# Designing a minibinder for a phage DUF3168 protein

The target is a DUF3168 domain-containing protein from an uncultured Caudovirales phage, possibly one domain of a longer chain. Its binding site combines a helical patch with a nearby stretch of strand and loop.

Target sequence: MSTLIDLANFLDTAQASLTLGTNLFIGRLPDSPDTCVVLYEYGGSAPDSLMGTGLPAIQNPAVQVVVRSASYAAAETLATACWTTLEGIVNQTLTATLYYRVSAIQSPFPLERDSQDRIVFVQNFDVQRVFA

Starting binder, 77 residues: DHVKSVDELKKAVAELEELEKKATSPVEKAEVLAKAKELGKDAQDLQHKLRKDVNSDEQKQANEIYNIAMKIKKKLQ

Co-folded model of the target and the binder:
């Protein structure tokens, strides 16, 4: 199962305010609602293989979480909650895939407001998971 | 404040599954959905508590309970 689907489901469950498909999305930042969270996956490090052992290899995808809201306080609060939730993943199986660690690269940080005057926070994570 | 045990979560699963079977109204389905999220979160907390016991039976059971909660949640969302 993909990293983004696993992490989106985890956030949906952990954060009562988030619902995948309504205000939590994968791969696309929609025009509405004003307050939402989007997950993107990008390159990451090359997979680690466990040669000749029959042991599972390790994937190292990188994930970006984007949080938008019309309110700076709401965006910051939601970004911090998502950050805390994901940073806590250690040696946990999400659906069918073991995640060794989800590590934040830095604290959430704001960008310039978008064309509709909504604030955007960005947070980046390194992920280590069993190769699927 | 307290991380629920596998046994406590199994009881919650049984109760949730019975509620889901009987839920027909929007109010009843909303109650099932809220309880499914709560169960999923409780399972996540137990998985985290057990993070040093990779591949233990208890960790596998916590994951199974998480998956049950997810299935019910997605059905009702």
């Amino acid at each position: 199962m993909s990293t983004l689907i696993d992490l989106a489901n985890f956030l949906d469950t952990a954060q009562a305010s988030l619902t995948l498909g309504t205000n939590l999305f994968i791969g696309r930042l929609p025009d509405s609602p004003d307050t939402c969270v989007v997950l993107y996956e990008y390159g990451g490090s090359a997979p680690d293989s466990l040669m000749g052992t029959g042991l599972p290899a390790i994937q190292n995808p990188a994930v970006q979480v984007v949080v938008r809201s019309a309110s700076y306080a709401a965006a910051e609060t939601l970004a911090t909650a998502c950050w805390t939730t994901l940073e806590g993943i250690v040696n946990q199986t999400l659906t069918a895939t073991l995640y060794y660690r989800v590590s934040a690269i830095q604290s959430p940080f704001p960008l310039e407001r978008d064309s509709q005057d909504r604030i955007v926070f960005v947070q980046n994570f390194d992920v280590q998971r069993v190769f699927a | 404040d307290h991380v629920k045990s596998v046994d406590e979560l199994k009881k919650a699963v049984a109760e949730l599954e019975e509620l889901e079977k009987k839920a027909t109204s929007p109010v009843e389905k909303a109650e099932v959905l809220a309880k499914a999220k709560e169960l999923g979160k409780d399972a996540q907390d137990l998985q985290h508590k057990l993070r040093k016991d990779v591949n233990s039976d208890e960790q596998k059971q916590a994951n199974e309970i998480y998956n049950i909660a997810m299935k019910i949640k997605k059905k009702l969302q």

On the target, the helical patch includes N9, F10, D12, T13 and A14, and the neighboring stretch runs from V90 to T95. The binder approaches with its second and third helices and adjoining loops. All structures and binding outcomes here come from a model, and none is measured. Each mutant is made from, and compared with, the current lead, the best design so far.

## 1. Q to D at position 47

Binder Q47, in helix 2, lies against target Q92 and hydrogen-bonds to the backbone of T93. Checked in silico, the edit looks like a large binding downgrade. The model cannot place the mutant reliably. Aspartate is shorter, charged and unable to donate a side-chain hydrogen bond, so it may suit this uncharged strand poorly.

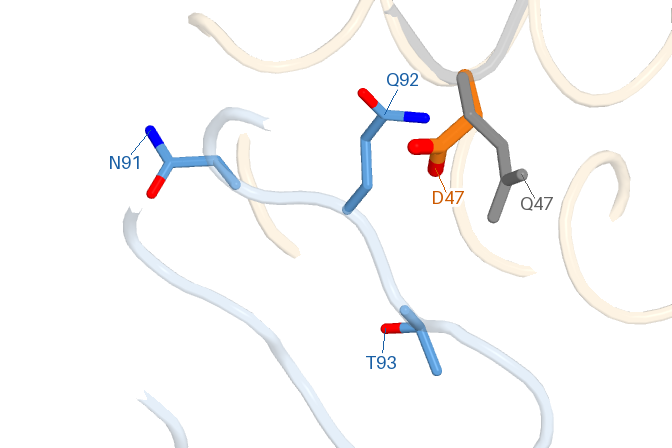
Q to D at position 47, overlaid on the lead's pose near target N91, Q92 and T93, with the old side chain gray, the new one orange and target residues blue. Throughout, dashed lines are the polar contacts of just the one model drawn; the description keeps to bonds found in a majority of the models.

## 2. Q to Y at position 44 and N to T at position 63

Binder Q44, in helix 2, touches target F10 and T13 and hydrogen-bonds to the F10 backbone. Binder N63, in helix 3, touches target T93 and bonds to the T95 backbone. From what the model says, the pair likely diminishes binding greatly. No dependable pose emerges. Both edits remove an amide that bonds to target backbone, but their effects cannot be separated.

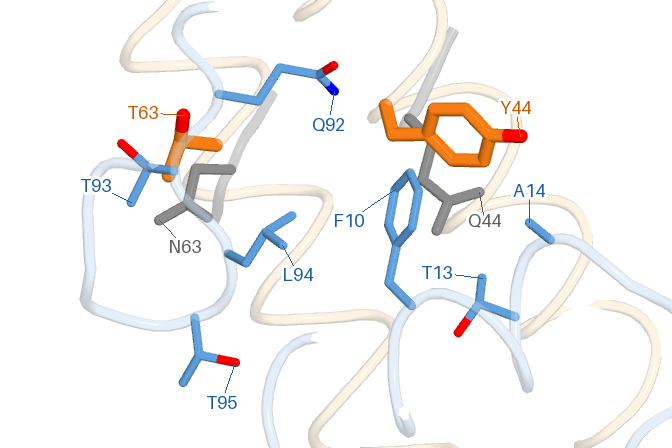
Q to Y at position 44 and N to T at position 63, with target F10, T13, A14 and Q92 through T95.

## 3. R to F at position 51

Binder R51, in a loop, rests against target V90 and uses its own backbone to hydrogen-bond to N91. Predicted affinity shows a decline from the current lead. F51 keeps both interactions, so the contacts do not explain the loss.

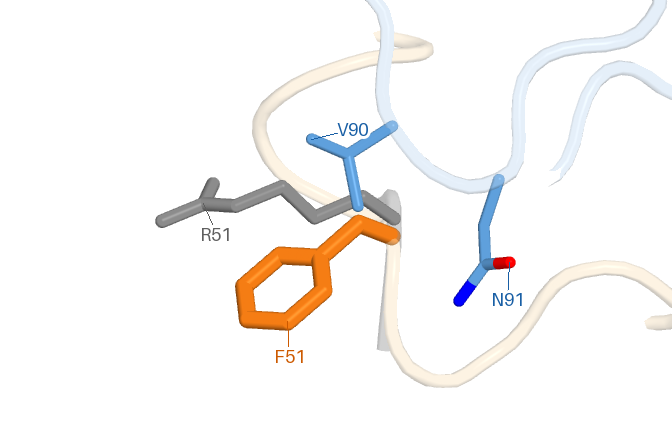
R to F at position 51, beside target V90 and N91.

## 4. H to M at position 48 and R to G at position 51

Binder H48, in helix 2, hydrogen-bonds to the backbone of target G88, while R51 meets V90 and N91. Modelled binding with these edits worsens sharply, and the binder's placement becomes uncertain. Methionine cannot reproduce histidine's hydrogen bond, and glycine removes a side chain while loosening the loop. Either could be responsible.

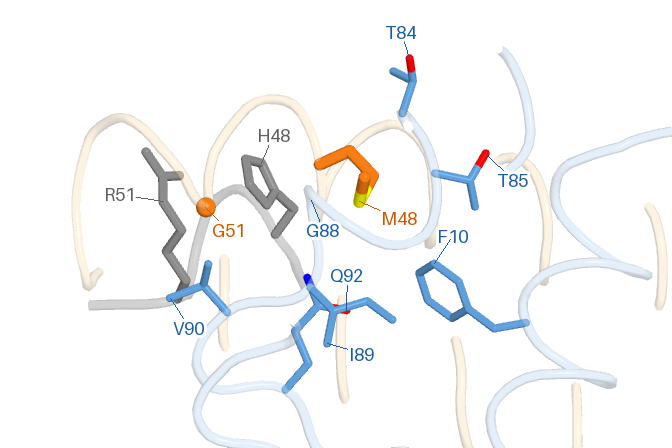
H to M at position 48 and R to G at position 51, with target residues including F10, G88, V90 and Q92.

## 5. N to Y at position 63

Binder N63 sits against target T93 and bonds to the T95 backbone. In this mutant, predicted recognition of the target is much poorer. There is no trustworthy pose to inspect, but a bulky ring may fit badly where a small amide reaches the target's main chain.

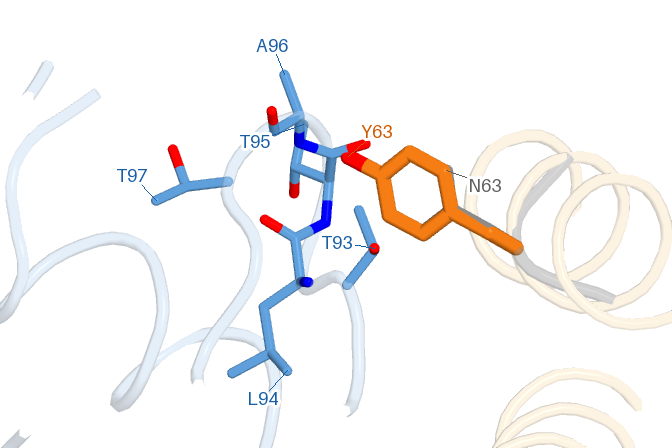
N to Y at position 63, overlaid on the lead's pose beside target T93 through T97.

## 6. V to I at position 54 and N to S at position 67

Binder V54, in the loop, touches target N91. Binder N67, in helix 3, contacts target T95 and hydrogen-bonds to its backbone. In silico, the combination looks like a major downgrade, with no settled binding geometry. Serine may be too short for the bond, or isoleucine may crowd the loop.

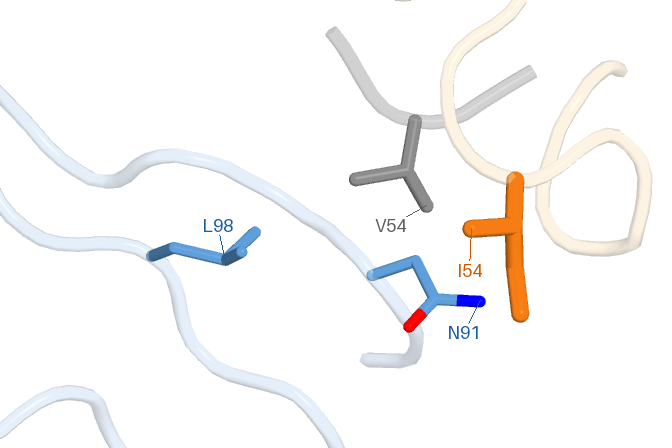
V to I at position 54, with target N91 and L98.

## 7. R to K at position 51

Binder R51 is the loop residue next to target V90 and N91. The model suggests that lysine here weakens binding greatly, and it finds no convincing pose. Positive charge alone evidently does not replace arginine. Since phenylalanine costs less, a broad, flat side chain may matter, although that is only an inference.

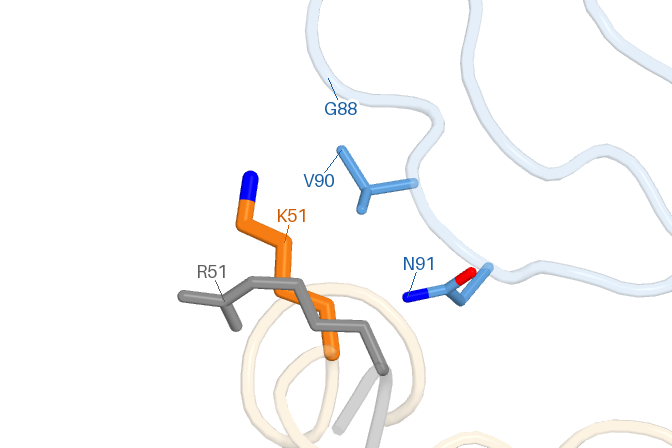
R to K at position 51, near target G88, V90 and N91.

## 8. Y to E at position 66

Binder Y66, in helix 3, leans on target T13. Expected affinity falls far below that of the current lead, and the pose is unresolved. Glutamate gives up the ring's packing surface and brings negative charge toward a helix that already carries target D12. Both features could hurt.

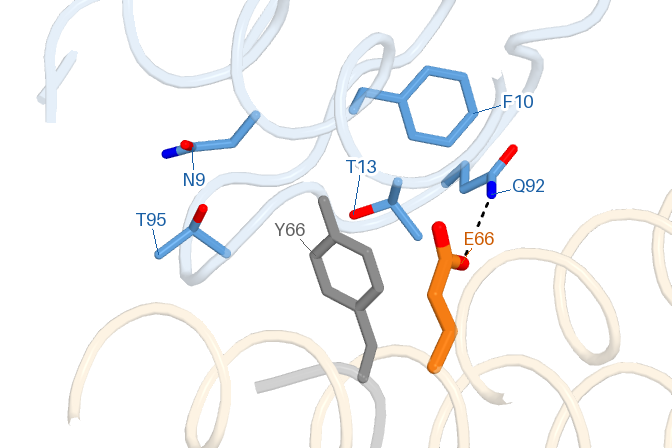
Y to E at position 66, with target N9, F10, T13, Q92 and T95.

## 9. Y to N at position 66

This edit replaces the same binder ring, which covers target T13, with a small neutral amide. Computed binding worsens steeply, again without a reliable pose. Because asparagine is uncharged, loss of the large ring is a better common explanation for these two mutants than charge repulsion.

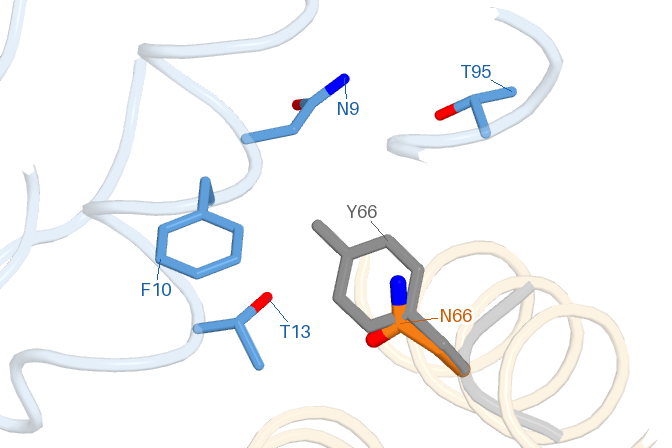
Y to N at position 66, overlaid on the lead's pose near target N9, F10, T13 and T95.

## 10. N to M at position 63

Binder N63 contacts target T93 and the backbone of T95. With methionine, modelled recognition is poorer, though the drop is smaller than with tyrosine. The complex remains ill-defined. Flexibility may make methionine easier to accommodate, but like tyrosine and threonine it lacks the amide this position appears to prefer.

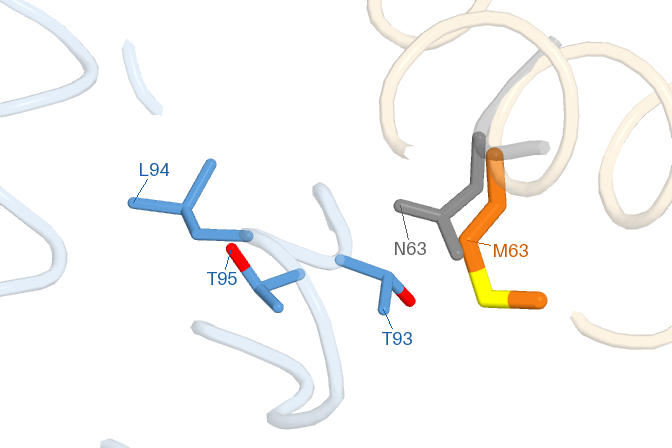
N to M at position 63, beside target T93, L94 and T95.

## 11. R to Y at position 51 and Y to M at position 66

Binder R51 touches target V90 and bonds to N91, while binder Y66 touches target T13. The computational check points to a large downgrade and yields no credible pose. Other substitutions at each position are unfavorable alone, so neither edit can be singled out.

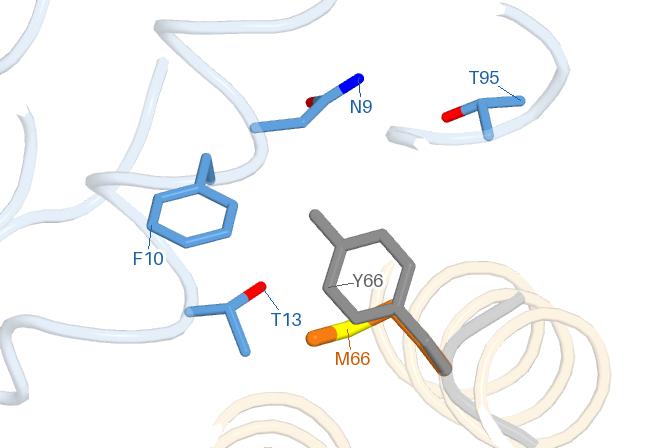
Y to M at position 66, overlaid on the lead's pose with target N9, F10, T13 and T95.

## 12. N to S at position 67 and Q to L at position 77

Binder N67 bonds to the backbone of target T95. The binder's terminal Q77 hydrogen-bonds to target D12 and touches T19. According to the model, these edits likely reduce binding severely, leaving its geometry in doubt. Serine shortens one polar side chain, and leucine removes the other's bonding ability. Mutant 6 shares the serine, which casts suspicion on it without isolating it.

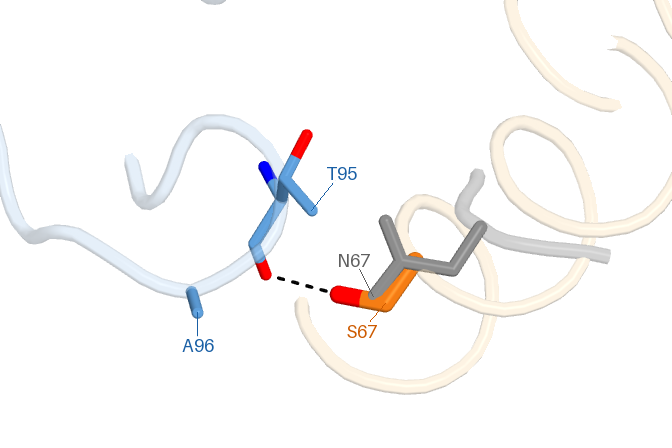
N to S at position 67, beside target T95 and A96.

## 13. Q to T at position 47 and V to P at position 54

Binder Q47 meets target Q92 and the T93 backbone, and binder V54 touches target N91. Predicted affinity shows a large improvement over the current lead. This mutant becomes the lead, carrying both edits forward.

T47 stays against target Q92 but gives up the T93 bond. P54 nestles against target V90, and its backbone bonds to N91. The binder also gains hydrogen bonds from Q44 to the A14 backbone, N55 to N91, and Q59 to the V90 backbone. Meanwhile, binder H48 loses its bond to G88, and R51 releases V90 and N91.

Position 54 thus takes over the role of position 51. Proline may stiffen the loop in a favorable shape while compact threonine allows a close approach, but the credit belongs to the pair.

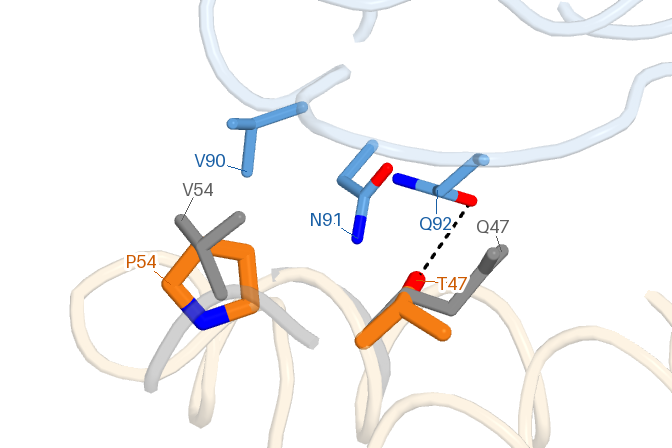
V to P at position 54 and Q to T at position 47, with the old binder overlaid on the new pose near target V90, N91 and Q92.

## 14. K to D at position 37 and P to I at position 54

Binder K37, in helix 2, now only grazes target D12 and T13, while P54 engages V90 and N91. Binding with these edits is expected to worsen greatly, and no clear pose is found. Aspartate could repel target D12, and isoleucine removes proline's constraint on the loop. Their contributions remain entangled.

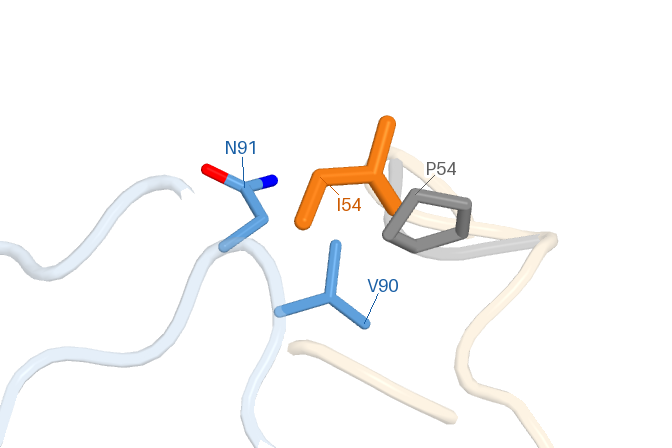
P to I at position 54, overlaid on the lead's pose beside target V90 and N91.

## 15. Q to H at position 59

Binder Q59, in helix 3, hydrogen-bonds to the backbone of target V90. In the histidine mutant, predicted recognition is better, and it becomes the current lead. H59 preserves the bond and adds contact with target Q92. The ring probably helps by combining a hydrogen-bond donor with a flat packing surface.

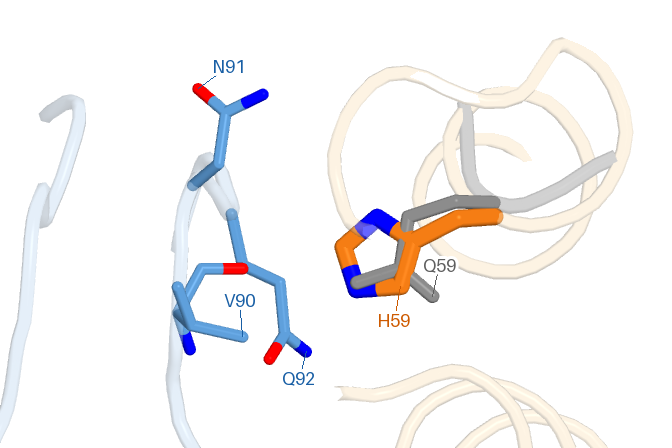
Q to H at position 59, with target V90, N91 and Q92.

## 16. T to L at position 47

In the current lead, binder T47 both touches and hydrogen-bonds to target Q92. Evaluated in silico, leucine looks like a substantial downgrade. L47 still touches Q92, but the bond disappears, the binder shifts, and its Y66 loses contact with target T13. Together with the aspartate result, this suggests a preference for a neutral polar side chain.

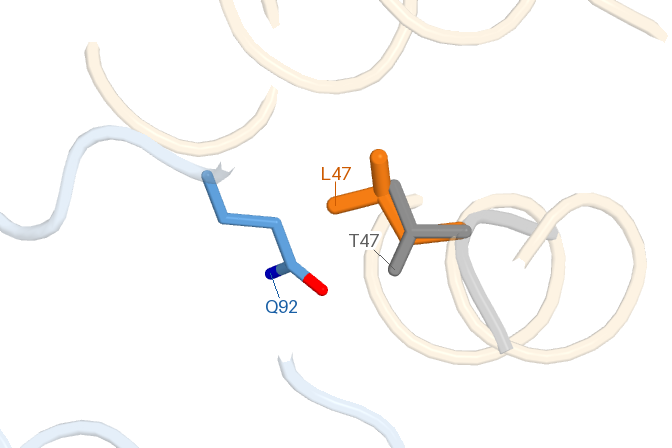
T to L at position 47, beside target Q92.

## What this target wants from a binder

The best design is mutant 15, with T47, P54 and H59. It is predicted to bind far better than the start, and its modelled interface is confident.

Final binder: DHVKSVDELKKAVAELEELEKKATSPVEKAEVLAKAKELGKDAQDLTHKLRKDPNSDEHKQANEIYNIAMKIKKKLQ

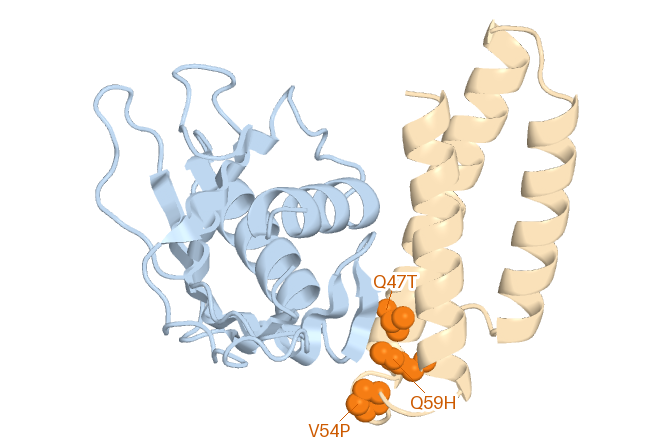
The final complex, with the target pale blue, the binder pale orange and side chains changed from the start as orange spheres.

Along target V90 to T95, the predictions favor neutral hydrogen-bonding groups supported by close packing. Binder T47 bonds to Q92, N55 to N91, and H59 to the V90 backbone, while N63 and N67 reach the backbone at T93 and T95. Proline at binder position 54, introduced together with T47, sets the loop against V90 and N91.

At the target's helical patch, the predictions favor a large ring at binder position 66, where tyrosine covers F10 and T13. Binder Q44 bonds to the F10 and A14 backbones, K41 touches A14, M70 contacts N9 and T13, and K73 forms a salt bridge with D12. These supporting roles rest on the modelled structure, since none is tested by a single edit.

The predictions argue against aspartate or leucine at binder position 47, tyrosine or methionine at 63, and glutamate or asparagine at 66. They also disfavor lysine or phenylalanine at 51, at least in the starting loop arrangement. Overall, they favor added packing that preserves hydrogen bonds to the target.